# A nanobody against a YbaB/EbfC family protein

A histidine sits on a helix of the target, a YbaB/EbfC family DNA-binding protein from Streptomyces, offering a ring that can both hydrogen-bond and lie against a hydrophobic side chain. Nearby are a strand edge and an acidic stretch of helix. All structures and binding effects described here are plausible estimates from structure prediction, not measurements.

Target: MAEPLEKRLEKAMAELEAVQEAVARTERELREASFAVVSSDRAVRVTVGSQGELAGIEFLEKKYRDMSAQELAASVLEAAKDARLKMNRHVMRAMAPFTEPSADVPELKGFEVDWEKIFGPEVLREDDDRPDQGRAVPVWRDALGEDGED

Starting nanobody: EVQLVESGGGLVQAGDSLRLSCTASGRLSSNYQMAWFRQAPGKEREFVSVIDMDSGSTDYADSVRGRFSISADSAKNTVYLQMNSLKPEDTAVYYCAVRNVDDGVLLRSSSSYDHWGQGTQVTVSS

Computed backbone of the complex, before any changes:
Amino acid sequence: MAEPLEKRLEKAMAELEAVQEAVARTERELREASFAVVSSDRAVRVTVGSQGELAGIEFLEKKYRDMSAQELAASVLEAAKDARLKMNRHVMRAMAPFTEPSADVPELKGFEVDWEKIFGPEVLREDDDRPDQGRAVPVWRDALGEDGED
Amino acid sequence: EVQLVESGGGLVQAGDSLRLSCTASGRLSSNYQMAWFRQAPGKEREFVSVIDMDSGSTDYADSVRGRFSISADSAKNTVYLQMNSLKPEDTAVYYCAVRNVDDGVLLRSSSSYDHWGQGTQVTVSS
Repeated sequence: MAEPLEKRLEKAMAELEAVQEAVARTERELREASFAVVSSDRAVRVTVGSQGELAGIEFLEKKYRDMSAQELAASVLEAAKDARLKMNRHVMRAMAPFTEPSADVPELKGFEVDWEKIFGPEVLREDDDRPDQGRAVPVWRDALGEDGED
Repeated sequence: EVQLVESGGGLVQAGDSLRLSCTASGRLSSNYQMAWFRQAPGKEREFVSVIDMDSGSTDYADSVRGRFSISADSAKNTVYLQMNSLKPEDTAVYYCAVRNVDDGVLLRSSSSYDHWGQGTQVTVSS
């Protein structure tokens, strides 16, 4: 039945403190998270951090020696896009517990986050349900053309 | 239950090398990551290095980058930490840790790791 007001307030303050601590812990984990993806041609490995920043590029097996600058740039961009998508999904999953109302304290409603607006629609899709959009999606690759610089 | 057994600790002089190993046993998912942490007396446990046992991707704390190298034998569920150019500030208890993963993201926080070894002492004298 209904709890005394003092008990309900005490419970709400404890839950708020627990949520604040959990958010802080999650933010610390994300600040130092990294993810690496190898391009489909296996020429490069690209590493990104949780904000999508490029943290590293590694050229593999000296394959770059047989590639034009345009081909190499395309491989880097492909791997970076894939790494960012997977990192964005990780961030979304890590933050998910904070976007729902508390079961113990319904007055704590959680954060409203529009993941699709922040990360794009692909973050919400499951890989096994994904239509083949790879041919149409990386339009910026074509914009780099033949006149890209090293 | 996952169990972790570390070995290879000891007393060395500054500039020496040591190799730590850690073997995981028990129920591990097909995708897991193994990491080394260390804790000096009076200090918080700090991240040293991590490897994804499937992809071989690695990360290192800045304080050890270039001196330490992590590697794995995934057939034996074993991770190694090669520690070169040891300094007195590397003195600590070194812990092996494991996390099961559903993506390949590498995490440095100790709270991200589910199972821990007992630790092995590394002491570097000047």

Numbering is sequential along each chain and follows no antibody scheme. Mutations are always in the binder, and each step is compared with the baseline, the best design so far.

Initially, CDR3 supplies the interface. Its D103 and V105 meet at the target's histidine, H90, its L106 pairs backbones with target S34, and its S111 and S112 hydrogen-bond to target E29.

## Step 1: V101->F, L106->Y, R108->G, S109->G

Alongside L106's backbone bond, R108 rests against target E32 and S109 grazes E29, while V101 makes no lasting contact. Applied to the baseline, these mutations are predicted to disfavor binding. No reliable pose emerges. Adjacent glycines may leave CDR3 too flexible.

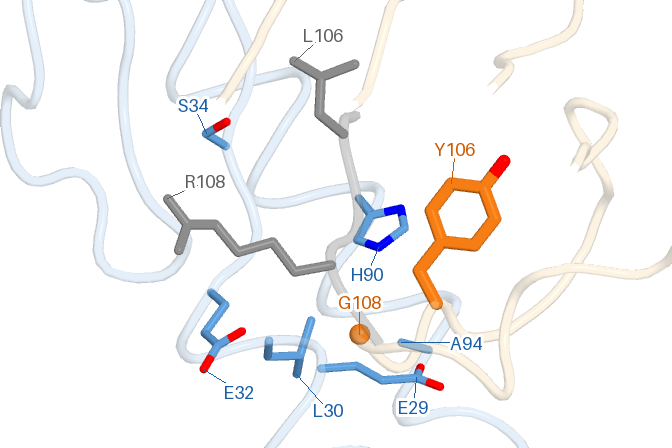
L106->Y and R108->G overlaid on the baseline pose near target E32 and S34, with old side chains gray, new ones orange and target residues blue. Here and below, any dashes link polar atoms that lie close in one sampled model; the description keeps to bonds found in a majority of the models.

## Step 2: G104->Y, V105->F

G104 skims target F35, and V105 nestles against F35, M87 and H90. In silico, the variant's affinity declines relative to the baseline. Its placement is uncertain, perhaps because the rings crowd a space suited to small residues.

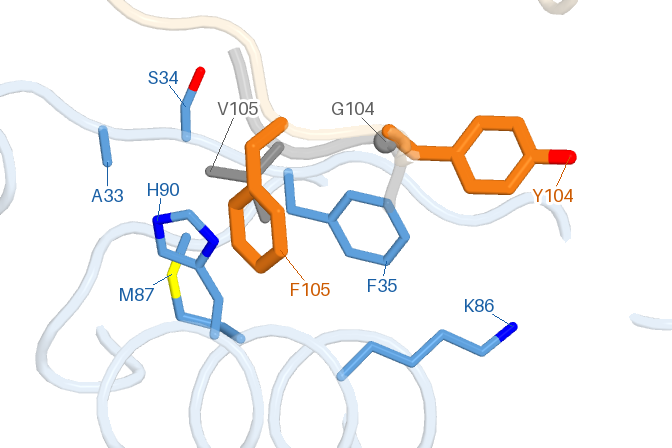
G104->Y and V105->F overlaid on the baseline pose near target F35, M87 and H90.

## Step 3: D59->E, V105->I

D59, in CDR2, brushes target S34, while V105 occupies its largely hydrophobic niche. These changes decrease the binder's predicted affinity, and no dependable pose results. Each adds just one carbon, so the fit may be tight at either position.

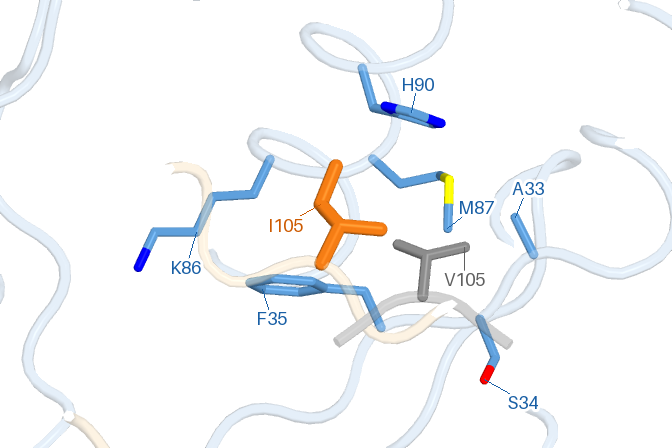
V105->I beside target F35, M87 and H90.

## Step 4: V105->S, S109->K

V105 lies against target F35, M87 and H90, and S109 just reaches E29. Checked in silico, the pair looks like a downgrade, with no settled pose. Serine probably gives up hydrophobic contact, although the lysine could also contribute.

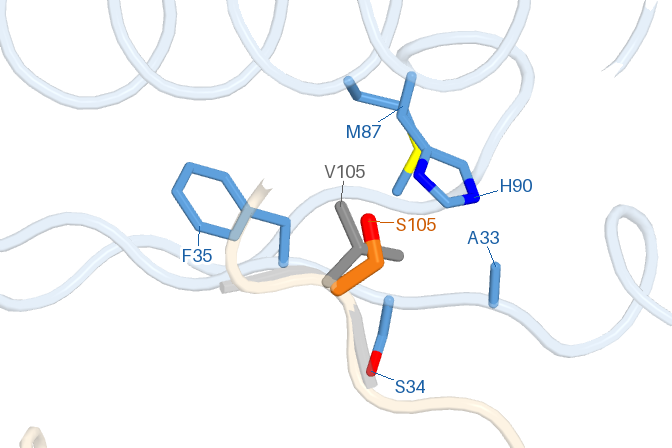
V105->S overlaid on the baseline pose near target F35, M87 and H90.

## Step 5: D103->N, G104->V, L106->F, R108->T

D103 hydrogen-bonds to target H90, and G104, L106 and R108 meet F35, S34 and E32, respectively. Introducing these mutations is expected to lower binding. The complex is poorly defined. Losing the aspartate's charge or the glycine's backbone freedom could be responsible.

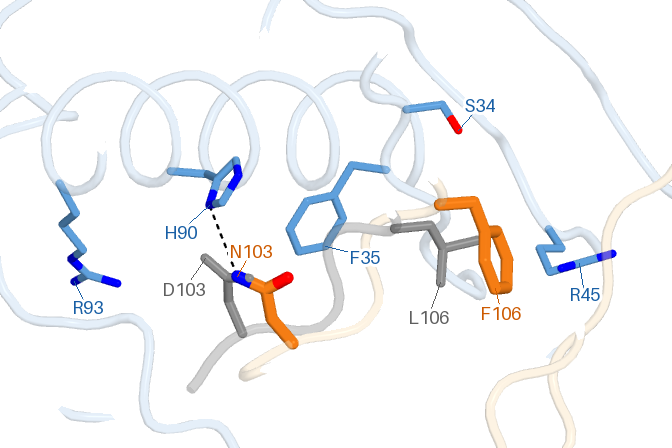
D103->N and L106->F near target S34, H90 and R93.

## Step 6: D102->I, G104->T, L106->H

D102 has no stable partner, G104 skims target F35, and L106 bonds to the S34 backbone. The computed verdict is a probable impairment, without a trustworthy pose. Branched side chains restrict the backbone and may distort the turn leading into V105.

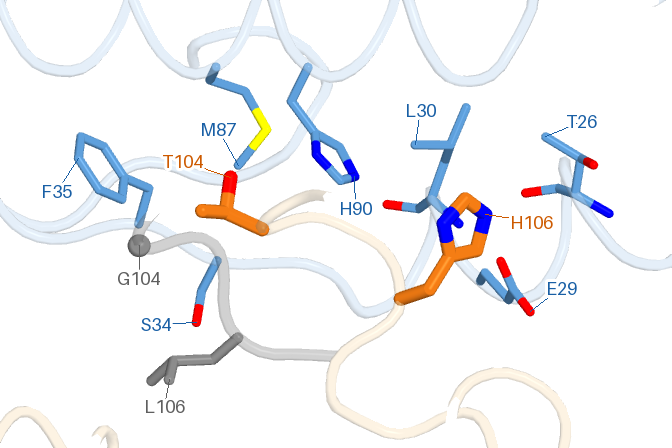
G104->T and L106->H overlaid on the baseline pose near target S34, F35 and H90.

## Step 7: S57->N, S112->R

S57, in CDR2, grazes target A36, and S112 hydrogen-bonds to E29. Applied to the baseline, the pair is predicted to favor binding, and it becomes the new baseline.

The pose shifts. N57 rests against target A36 and hydrogen-bonds to its backbone and to R45, while R112 forms a salt bridge with E29. Asparagine reaches farther than serine, and its amide both donates and accepts, which suits a strand edge beside an arginine. Either mutation could account for the gain.

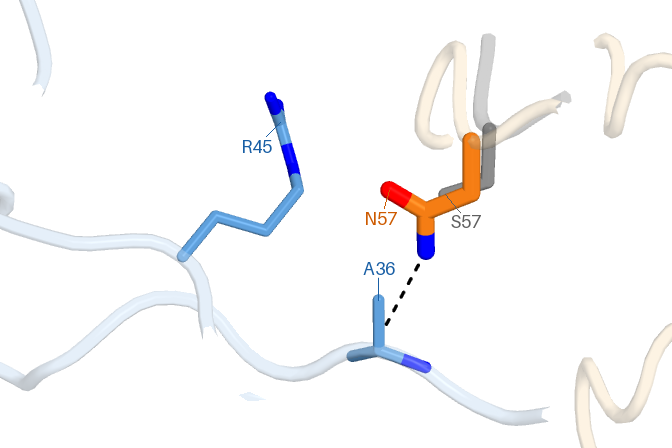
S57->N with target A36 and R45.

## Step 8: N31->D, L106->F, R108->K

N31, in CDR1, has no lasting contact, L106 bonds to the target's S34 backbone, and R108 leans on E32. In silico, affinity improves over the baseline, and all three mutations are carried forward.

D31 remains unengaged. In an adjusted pose, F106 keeps the backbone bond and adds packing against target S34. K108 still leans on E32 and now hydrogen-bonds to its backbone and to S34, and the binder's D59 also bonds to S34. Lysine's compact amine seems suited to these neighboring oxygens, though its share of the gain is unknown.

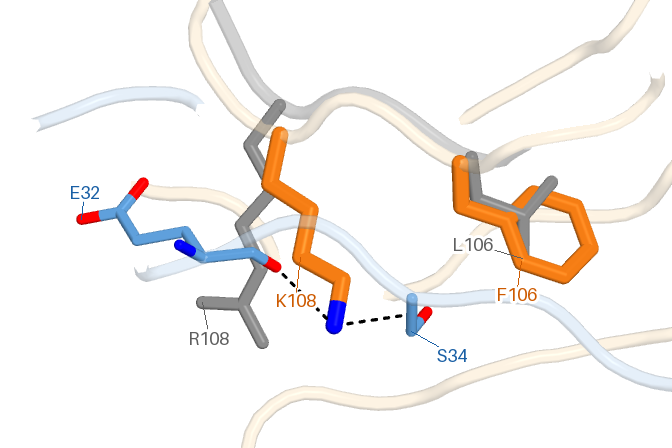
L106->F and R108->K with target E32 and S34.

## Step 9: N57->Q, G104->F, K108->R, R112->G

N57 bonds to target A36 and R45, K108 to E32 and S34, and R112 to E29, while G104 skims F35. These changes sharply decrease predicted affinity, leaving no credible pose. Longer side chains at 57 and 108 may overshoot their partners, and a ring at 104 may crowd the loop.

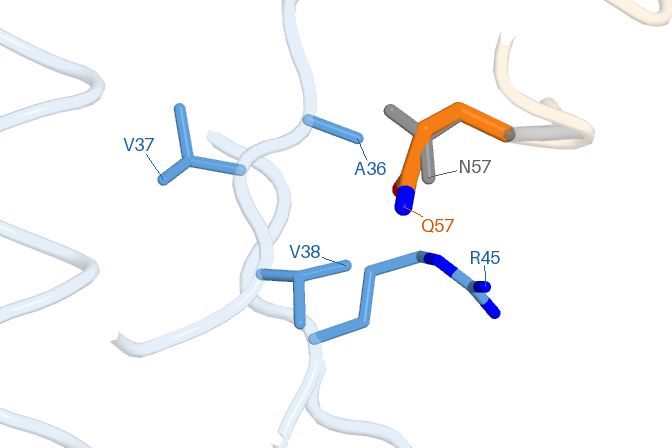
N57->Q overlaid on the baseline pose near target A36 and R45.

## Step 10: F106->Y, R112->K

F106 lies against target S34, and R112 pairs with E29. Checked in silico, the variant looks like a major downgrade. Its pose is unresolved, and the contacts do not explain why such conservative mutations cost so much.

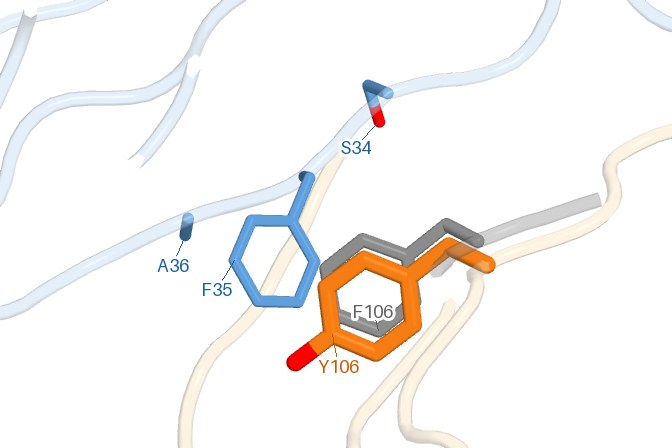
F106->Y overlaid on the baseline pose near target S34, F35 and A36.

## Step 11: D103->G, F106->Y, K108->L

In this baseline D103 engages target H90 and also forms a salt bridge with R93, while F106 and K108 hold the S34 region. Introducing these mutations is expected to lower binding greatly. No firm pose is found, plausibly because glycine and leucine cannot replace the charged groups.

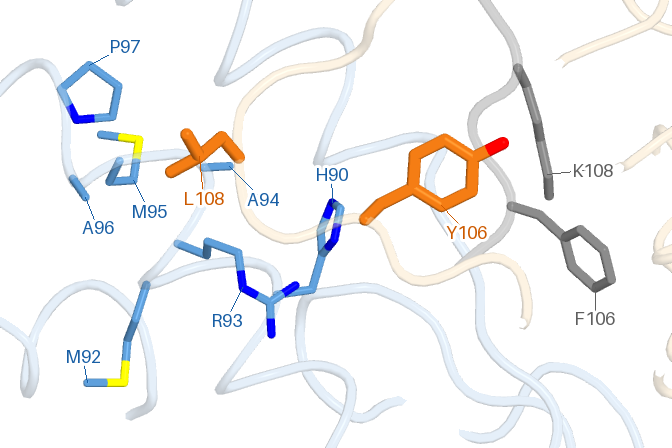
F106->Y and K108->L overlaid on the baseline pose, with target H90, R93 and A94.

## Step 12: T58->G, F106->Y, S109->T

T58 brushes target T47, F106 rests on S34, and S109 grazes E32. The computed verdict is a probable wash, so the baseline stands.

In a shifted pose, Y106 keeps the backbone bond and spreads across target S34, F35 and A36, but the binder's N57 loses its hold on A36. G58 has no steady partner, and T109 only skims E29 and E32. Gains and losses may cancel. Tyrosine can evidently be accommodated, so it is unlikely to explain step 10 alone.

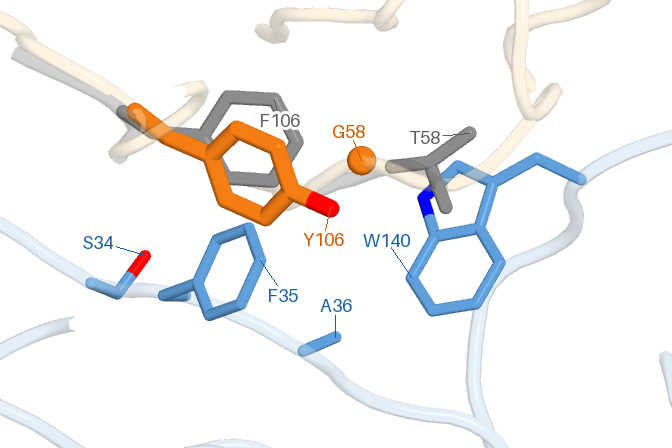
F106->Y and T58->G near target S34, F35 and A36, with the old binder overlaid on the new pose.

## Step 13: D59->Y, V105->L, L107->T, S109->P

D59 bonds to target S34, and V105 fills its niche. L107 now only grazes A33 and H90, and S109 skims E32. Applied to the baseline, these mutations are predicted to disfavor binding strongly. The pose is indeterminate. Leucine may fit the niche poorly, and proline may bend the loop.

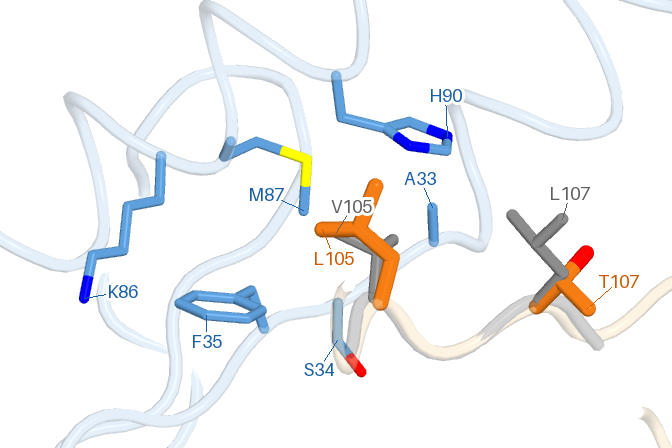
V105->L and L107->T overlaid on the baseline pose near target A33, F35, M87 and H90.

## Step 14: N57->F, L107->I, K108->E, R112->K

N57 bonds to target A36 and R45, K108 to E32 and S34, and R112 to E29, while L107 makes only glancing contact. In silico, affinity falls far below the baseline, with no reliable placement. Phenylalanine cannot reproduce the amide's hydrogen bonds, and glutamate is probably repelled by target E32.

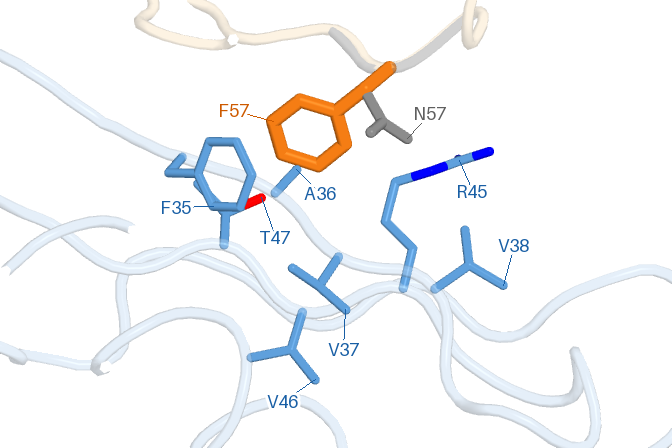
N57->F overlaid on the baseline pose near target A36 and R45.

## Step 15: D59->P, F106->I

Both D59 and F106 engage target S34. These changes greatly decrease predicted affinity.

The pose moves. I106 keeps the backbone bond but loses the packing, and P59 makes no lasting contact. The binder's N57 also loses its bond to target R45, and K108 loses its bonds to E32 and S34. The contacts around S34 seem to support one another.

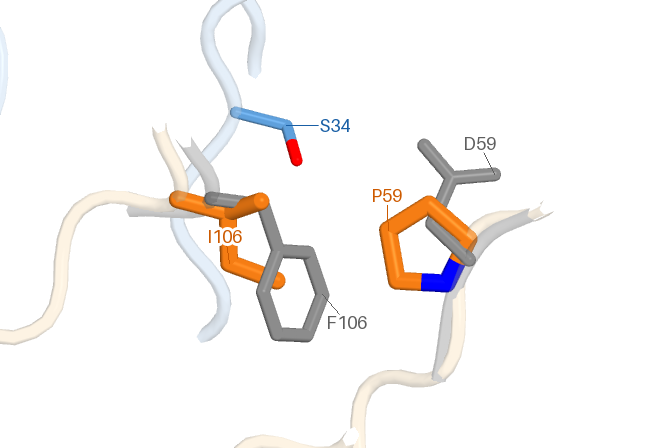
F106->I and D59->P near target S34, with the old binder overlaid on the new pose.

## Step 16: T58->G, V105->S, F106->R

T58 brushes target T47, V105 meets F35, M87 and H90, and F106 covers S34. Checked in silico, this looks like a severe downgrade, without a convincing pose. Since G58 appears in the neutral step 12, the loss of hydrophobic side chains is the likelier cause.

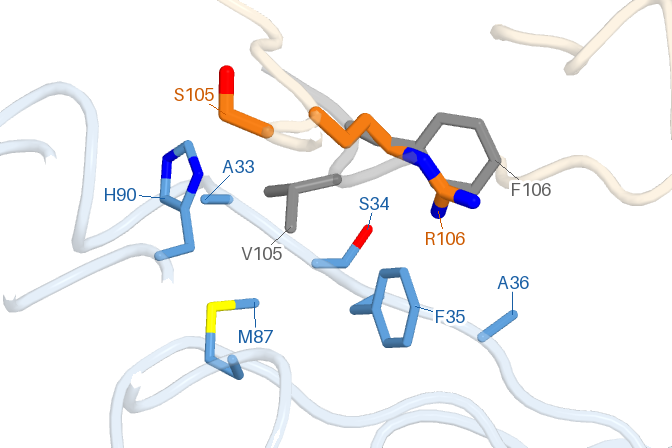
V105->S and F106->R overlaid on the baseline pose near target S34, F35, M87 and H90.

## Step 17: T58->G, L107->I, S109->T, R112->S

T58, L107 and S109 touch the target only lightly, whereas R112 has its salt bridge with E29. Introducing these mutations is expected to raise binding, and the variant becomes the baseline.

I107 and T109 both settle against target E29, S112 hydrogen-bonds to it, and G58 has no steady contact. The branched side chains probably cradle the glutamate's carbon stem while serine meets its polar tip. The salt bridge appears dispensable here, though no single mutation can be credited.

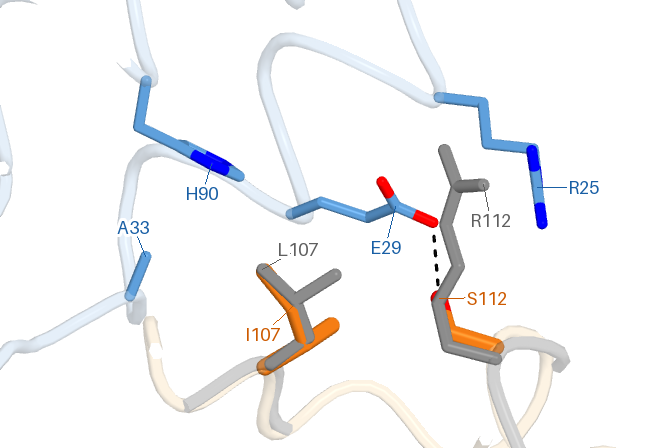
L107->I and R112->S near target R25, E29 and A33.

## Step 18: D59->S, D103->S, S112->Y

D59 bonds to target S34, D103 to H90 and R93, and S112 to E29. The computed verdict is a probable large impairment, and the pose is uncertain. Serine lacks aspartate's charge and reach, and tyrosine may be poorly shaped to meet E29.

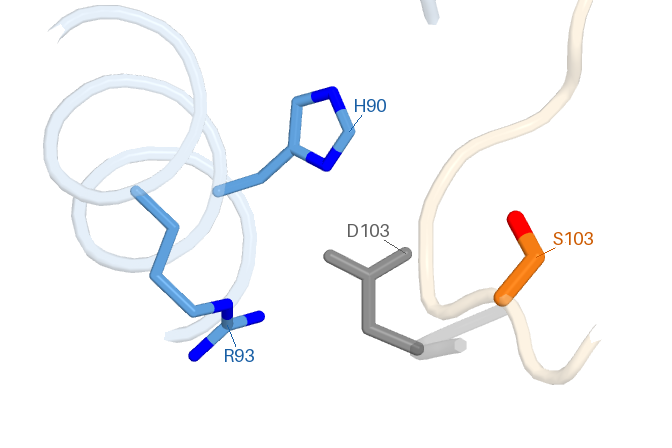
D103->S overlaid on the baseline pose near target H90 and R93.

## The resulting design

The best design comes from step 17 and carries N31->D, S57->N, T58->G, L106->F, L107->I, R108->K and S109->T. It is predicted to bind far better than the starting nanobody, with moderate confidence in the modelled interface.

Final nanobody: EVQLVESGGGLVQAGDSLRLSCTASGRLSSDYQMAWFRQAPGKEREFVSVIDMDSGNGDYADSVRGRFSISADSAKNTVYLQMNSLKPEDTAVYYCAVRNVDDGVFIKTSSSYDHWGQGTQVTVSS

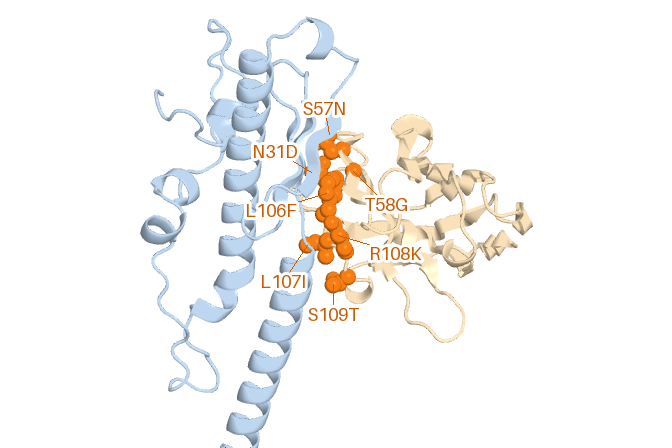
The final complex, with the target pale blue, the binder pale orange and side chains that differ from the start as orange spheres.

## What this target wants

The predictions favor an aspartate at binder position 103 for target H90 and R93, a glycine at 104, and a valine at 105 against F35, M87 and H90. Every variant altering these positions fares worse, although each carries other mutations too.

Around target S34, they favor backbone pairing and an aromatic ring at binder position 106, preferably phenylalanine, supported by hydrogen bonds from lysine at 108 and aspartate at 59. Asparagine at 57 extends the interface to target A36 and R45. Target E29 is best served by compact branched residues at 107 and 109 and a serine at 112.

The changes to avoid, by these predictions, are added bulk at 104, resizing the valine, removing either interface aspartate, and placing an acidic or hydrophobic side chain at 108.